Mutating a minibinder against Endonuclease I

Target, Endonuclease I: MEAYDAIKSILPRGAIIEYEPEKLKYVISYEYKPDFVVTLKDGRKIYIETKGAGRQFDDAVRRKMVAVKDQHPDKDIRIIFYRDADFGRRKKNGLKTRQSDWASKVGFPFTIREYKEDWFN

Starting binder: SIEDEEFDFDPEEVRGMSRAEREELIRRMEAFVRRLFRERGLPEESDEFYDVVVFNFRRILHALLQ

Backbone model:
């Protein structure tokens, strides 16, 4: 409030000051580097991400994965989990969310500990 | 450092492995990493543990995908 009062005291006649009256959107661009890119015989690409648990699957990582999927709907991105780990806060039923449940809900094709043999036909 | 420790395996053999053989290789890799952490008194299932085990898991996957 000190800055507000100081600026207000020196404003020319007809000028107004407002505190936090509006929001301005801004964007910072980052690049995502998938762990593997498999190019099929017909030229299609499959982008594979591997994931463990802990900080490898924290909120920031999950937001990034969703953002990449949303911004690149033409890219075939799939996840190989090292294990089907629990993460995050406990739900009302006392259980945590599983990584497989998250991937299914978001719409990532995934496997646990292995790729599906038919992924690369 | 522990983060640079690599599980020893023959990449040329991996593509010829059955599903059961691949699962056993991954189990052996996991046992290697857990032994490294136990020998150093470091917590298994920590962020550092996942860094090392997933790094080695990616090495096995890379060999499978060749």
């Amino acid at each position: 409030m000190e800055a507000y009062d100081a600026i207000k005291s020196i404003l020319p006649r007809g000028a107004i000051i407002e505190y936090e009256p509006e929001k301005l959107k801004y964007v910072i661009s980052y690049e995502y580097k998938p762990d593997f890119v498999v190019t099929l015989k017909d030229g299609r690409k499959i982008y594979i991400e591997t994931k463990g648990a802990g900080r490898q699957f924290d909120d920031a990582v999950r937001r990034k994965m969703v953002a990449v999927k949303d911004q690149h709907p033409d890219k075939d991105i799939r996840i190989i989990f090292y294990r089907d780990a629990d993460f995050g806060r406990r739900k009302k039923n006392g259980l945590k969310t599983r990584q497989s449940d998250w991937a299914s809900k978001v719409g990532f094709p995934f496997t646990i500990r292995e790729y599906k043999e038919d992924w690369f036909n | 450092s522990i983060e640079d420790e690599e599980f020893d395996f023959d990449p040329e053999e991996v593509r010829g492995m059955s599903r059961a053989e691949r699962e056993e290789l991954i189990r052996r890799m996991e046992a290697f990493v857990r032994r490294l952490f136990r020998e150093r008194g470091l917590p298994e299932e920590s962020d550092e543990f996942y860094d090392v085990v997933v790094f080695n898991f990616r090495r096995i996957l890379h060999a499978l995908l060749q």

All structures and binding outcomes here are computational predictions, and none has been measured.

1. Does R19K/L61F strengthen or weaken the complex with the target? Prediction: It weakens it. The binder's Arg19 forms a salt bridge with target Glu114, which lysine only grazes. Phe61 keeps leucine's contacts with target Phe36 and Ile80 and also reaches Glu114 and Tyr115. Either the lost bridge or the bulkier ring could be responsible, and the starting design remains the running best.

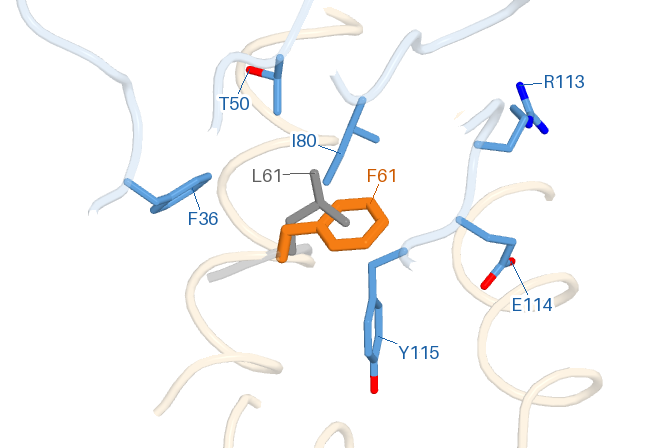
L61F near target Phe36, Ile80, Glu114 and Tyr115, with the old side chain gray, the new one orange and target residues blue. In every panel, a dashed line is a polar contact in that particular model; some don't hold up in repeat predictions, and the text doesn't count them.

2. Would one anticipate the F57N/R58G variant to bind less well than the running best? Prediction: Yes, far weaker binding is anticipated. On the binder's third helix, Phe57 rests against target Ile80, Tyr82 and Arg113. Arg58 lies against target Asp35, Phe36 and Thr50, with a salt bridge to the aspartate and a hydrogen bond to the threonine. Without these large side chains, no reliable bound arrangement emerges, suggesting that one or both anchor the complex.

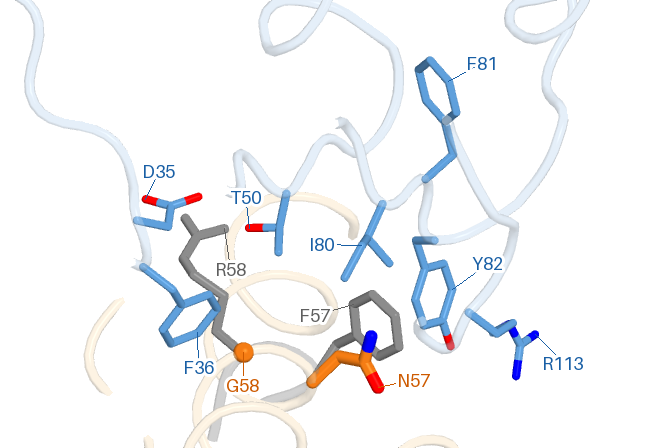
F57N/R58G with target Asp35, Phe36, Thr50, Ile80, Tyr82 and Arg113.

3. Does L64D leave the target bound more firmly than the running best does? Prediction: No, about as firmly. The binder's Leu64, near the end of the third helix, touches target Tyr115. Aspartate keeps that contact and adds a hydrogen bond, while binder Met29 settles against target Tyr82. Tolerance of a charge suggests that position 64 is partly exposed to water. The mutation is not kept.

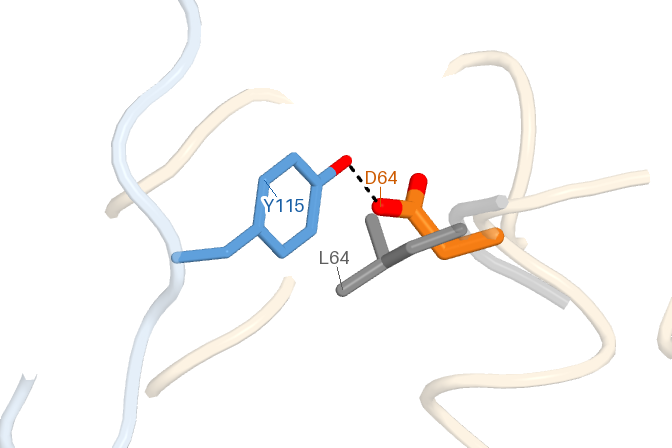
L64D beside target Tyr115.

4. Would you expect Y50I/F57V to help this binder engage the target? Prediction: No, it should greatly hinder engagement. The binder's Tyr50 covers target Gly52, Ala53, Tyr82 and Arg83, and hydrogen-bonds to Arg83 and, through backbone, to Gln56. With both it and Phe57 replaced by shorter, branched side chains, the binder's placement becomes uncertain. Lost packing is a plausible cause, but neither mutation can be singled out.

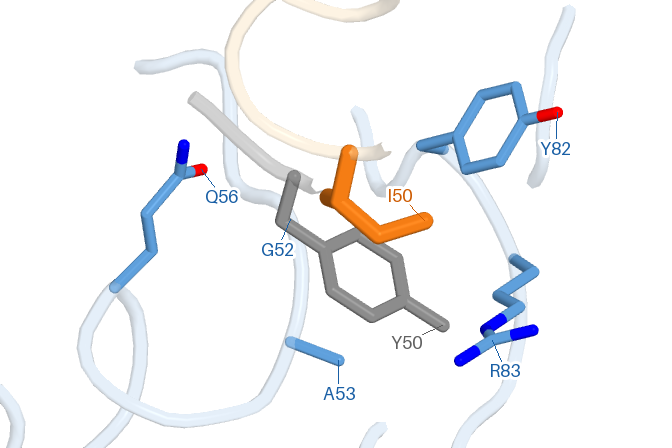
Y50I with target Gly52, Ala53, Gln56, Tyr82 and Arg83.

5. Is the complex stronger or weaker with D47Q? Prediction: Weaker. Early in the third helix, the binder's Asp47 nestles against target Arg55, forming a salt bridge and a hydrogen bond to its backbone. Glutamine keeps the backbone bond and reaches target Ala53 and Gly54, but cannot pair charges. The bridge from binder Glu45 to target Arg83 also disappears. A short, acidic side chain seems the better fit.

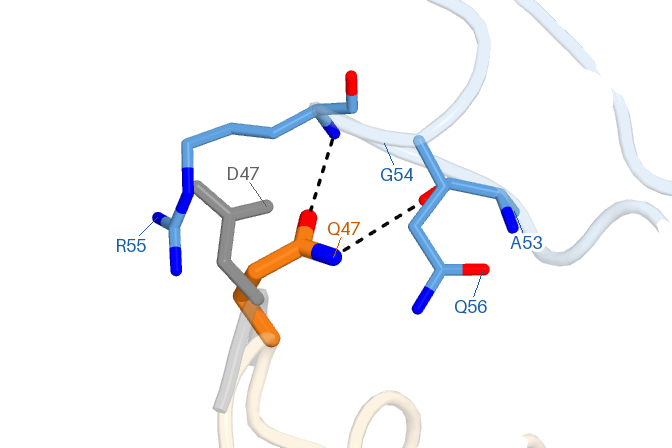
D47Q with target Ala53, Gly54, Arg55 and Gln56.

6. Should D47K/L61W be expected to bind less well than the running best? Prediction: Yes, much less well. Lys47 brings a positive charge toward target Arg55 and makes little contact, and binder Asp51 loses its own bridge to that arginine. Trp61 retains target Phe36 and Ile80, adding Glu114, Tyr115 and a hydrogen bond to the Arg113 backbone. Charge repulsion, crowding by tryptophan or both may outweigh those additions.

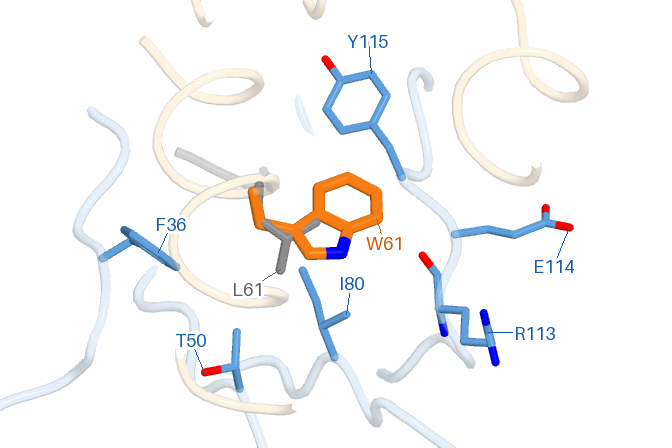
L61W with target Phe36, Ile80, Arg113, Glu114 and Tyr115.

7. I'm curious: does Y50E hold the target more firmly than the running best does? Prediction: Yes, more firmly. Glutamate gives up tyrosine's packing on target Tyr82 but stays against Gly52 and Ala53, hydrogen-bonds to the Ala53 backbone and forms a salt bridge with Arg83. Binder Met29 now touches Tyr82. A flexible acid apparently suits this site between backbone and arginine, even though binder Glu45 and Asp47 lose their salt bridges. Y50E becomes the running best.

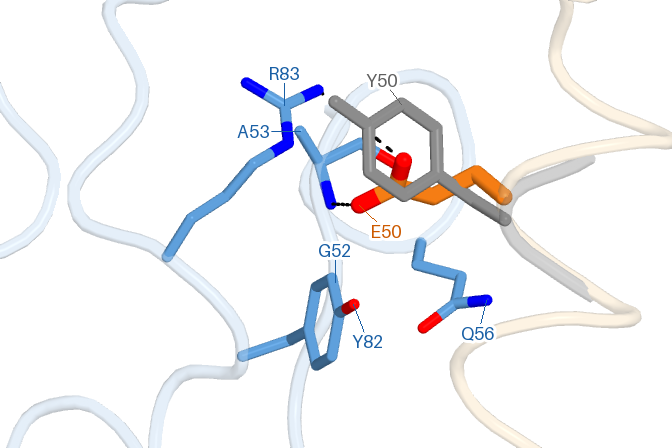
Y50E with target Gly52, Ala53, Gln56, Tyr82 and Arg83.

8. Would you expect L64M to improve engagement of the target? Prediction: No, engagement seems unaffected. Methionine lies against target Tyr115 much as the binder's leucine does. Since aspartate also makes little difference, this position appears undemanding about side-chain chemistry. Leu64 stays.

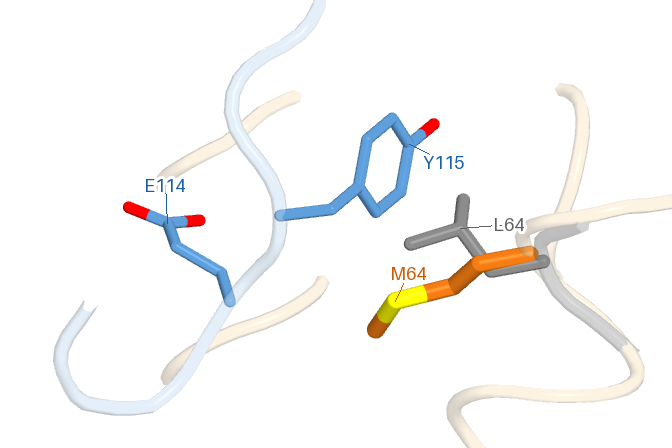
L64M beside target Glu114 and Tyr115.

9. Does F57I strengthen or weaken the complex? Prediction: It weakens it greatly. Isoleucine keeps only target Tyr82, losing the ring's contacts with Ile80 and Arg113. Binder Met29 and Val54 also come away from Tyr82, and new contacts elsewhere do not compensate. Because this mutation comes alone, it suggests that being hydrophobic is not enough here: the site seems to need phenylalanine's reach and flat face.

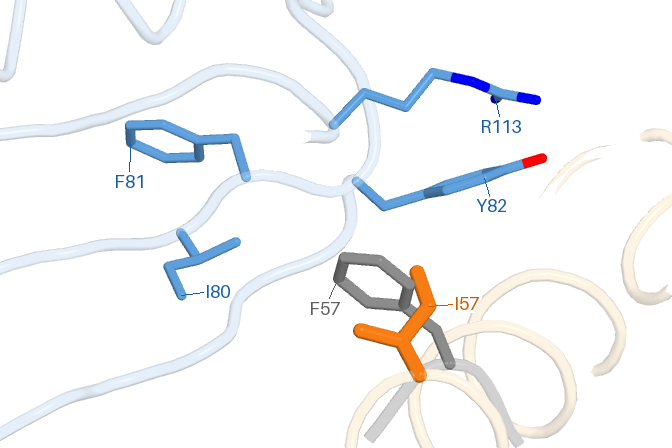
F57I with target Ile80, Phe81, Tyr82 and Arg113.

10. Would one anticipate weaker binding from E50D/H62Y than from the running best? Prediction: Yes, weaker binding is anticipated. The binder's Asp50 still pairs with target Arg83, but loses glutamate's packing on Gly52 and Ala53 and its hydrogen bond to the Ala53 backbone. Tyr62 touches target Phe36 as histidine does. The contacts point toward aspartate being too short, though a cost from tyrosine cannot be excluded.

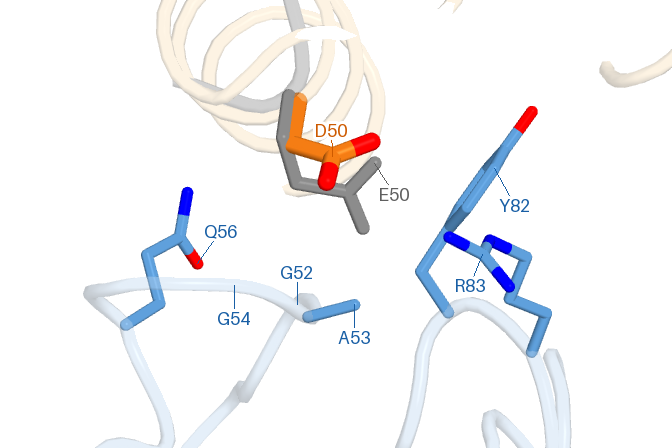
E50D with target Gly52, Ala53, Gln56, Tyr82 and Arg83.

11. Is the target bound more firmly with E48Q/F57I than with the running best? Prediction: No, far less firmly. Neutralizing the binder's Glu48 removes its salt bridge to target Arg55, although binder Asp47 regains one. Ile57 again touches Tyr82 without reaching target Ile80 or Arg113. F57I alone carries a large predicted penalty, so it could account for this result, leaving the value of Glu48 unclear.

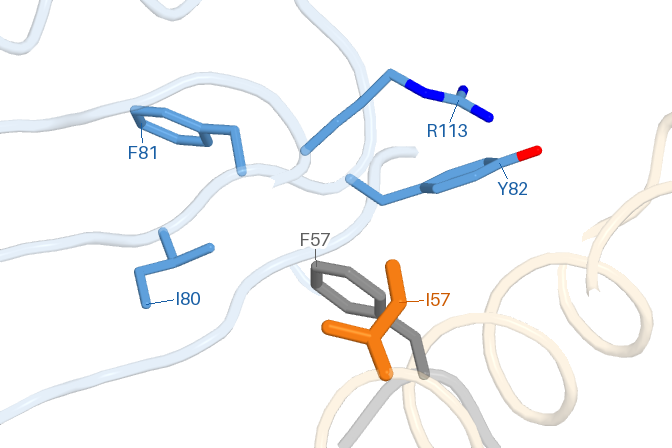
F57I with target Ile80, Phe81, Tyr82 and Arg113.

12. Would you expect D47Y/R58I to help the binder engage its target? Prediction: No, it should hinder engagement severely. Tyr47 leans on target Gly54 and Arg55 without aspartate's hydrogen bond to the backbone, and binder Glu48 loses its bridge to Arg55. Ile58 touches only target Thr50, giving up arginine's hydrogen bond there and its contacts with Asp35 and Phe36. Both mutations trade polar interactions for packing, and both may contribute.

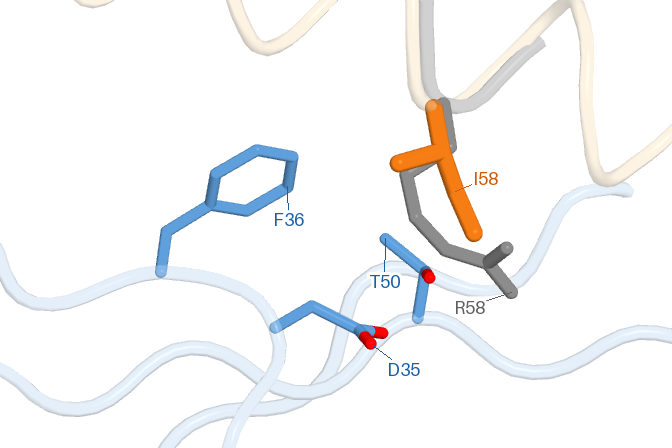
R58I with target Asp35, Phe36 and Thr50.

13. Does E50D/R58E make for a stronger or a weaker complex? Prediction: A much weaker one. The binder's Asp50 retains only the bridge to target Arg83. Glu58 still hydrogen-bonds to target Thr50, but leaves Phe36 and puts a negative charge beside Asp35, where arginine offers a positive one. Repulsion probably adds to any cost of shortening residue 50, although neither mutation is tested alone.

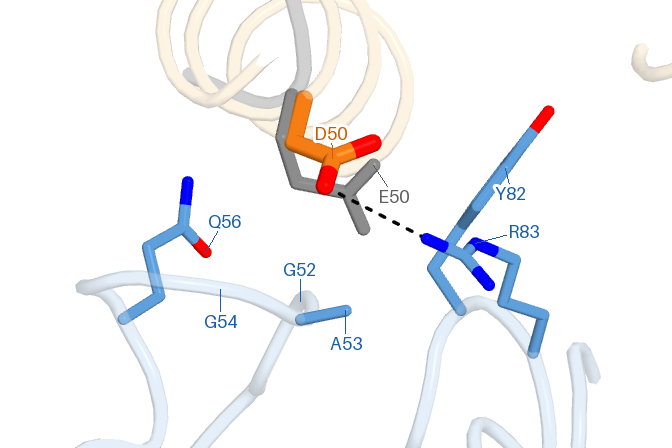
E50D with target Gly52, Ala53, Gln56, Tyr82 and Arg83.

14. Would one anticipate the M29I/D51Q variant to bind less well than the running best? Prediction: No, comparable binding is anticipated. On the binder's second helix, Ile29 loses methionine's contact with target Tyr82. Gln51 only brushes target Gln56, giving up aspartate's hydrogen bond there and its bridge to Arg55. Binder Asp47 regains a bridge to Arg55, which may compensate and suggests that neighboring acids can share this role. Neither mutation is carried forward.

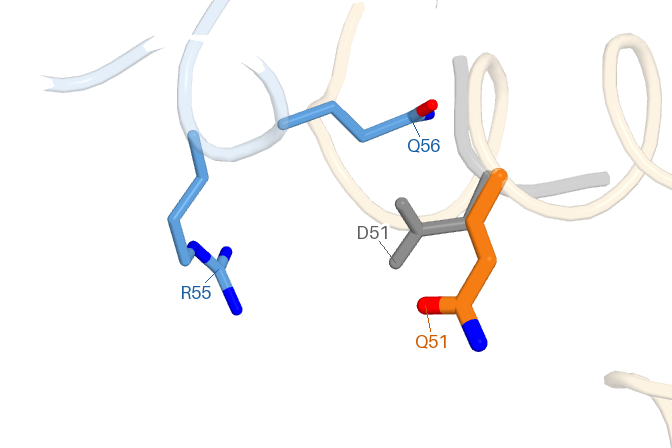
D51Q with target Arg55 and Gln56.

15. Does D47W leave the target more firmly bound than the running best does? Prediction: No, less firmly. Tryptophan rests on target Arg55 but lacks aspartate's hydrogen bond to its backbone. Binder Glu48 loses its bridge to Arg55, and binder Glu50 leaves target Gly52. As with the other replacements at position 47, a larger side chain without negative charge seems to unsettle the contacts around it. Asp47 stays.

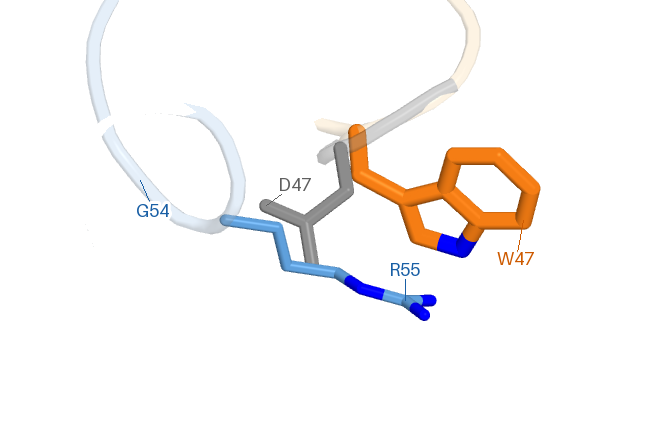
D47W beside target Gly54 and Arg55.

16. Would you expect E23L/R27D to help this binder engage the target? Prediction: Yes, it should help. On the binder's second helix, Glu23 scarcely meets target Arg113, and Arg27 has no lasting target contact. Leu23 now packs against Arg113, while Asp27 forms a salt bridge with it. Binder Glu30 gains a bridge to target Arg83, and binder Arg22 loses one to Glu114. Offering Arg113 both a nonpolar surface and an opposite charge plausibly explains the gain, but the credit belongs to the pair. Both mutations are kept.

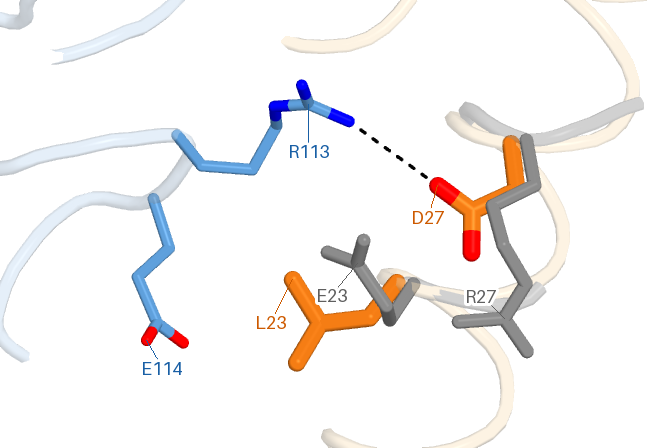
E23L/R27D beside target Arg113 and Glu114.

The best design overall carries E23L/R27D/Y50E. It is predicted to bind better than the starting design, and its interface is modelled with confidence.

Final binder: SIEDEEFDFDPEEVRGMSRAERLELIDRMEAFVRRLFRERGLPEESDEFEDVVVFNFRRILHALLQ

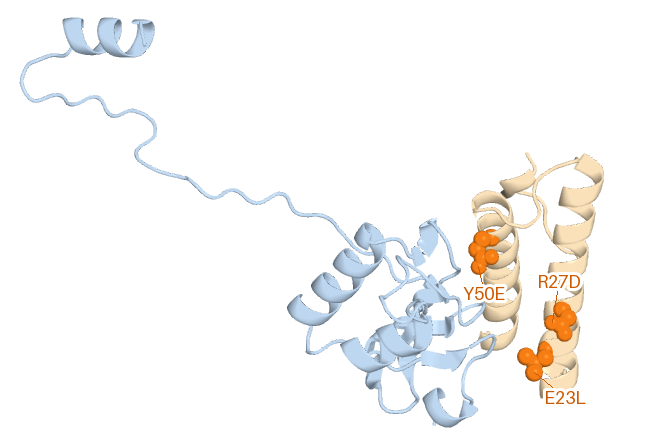
The whole final complex, with the target pale blue, the binder pale orange and the side chains that differ from the start as orange spheres.

What does this target want from a binder? The predictions favor a third helix that presents phenylalanine at position 57 to target Ile80, Tyr82 and Arg113, and a long, positive arginine at 58 to target Asp35, Phe36 and Thr50. The case for Phe57 is more direct, since Arg58 is only changed alongside other residues. Binder Val53, Val54, Leu61 and Leu65 extend the nonpolar surface. Larger rings at 61 bring no predicted gain in the combinations tried, while position 64 is tolerant.

Around that core, the predictions favor acids facing the target's arginines: a short aspartate at 47 beside Arg55, a longer glutamate at 50 that reaches both Arg83 and the Ala53 backbone, and aspartate at 27, together with leucine at 23, against Arg113. They argue against shrinking Phe57, replacing Asp47 with bulky or uncharged residues, and probably against shortening Glu50 or placing like charges beside target Arg55 or Asp35. Extra contacts alone do not ensure better predicted binding; length, shape and charge all appear to matter.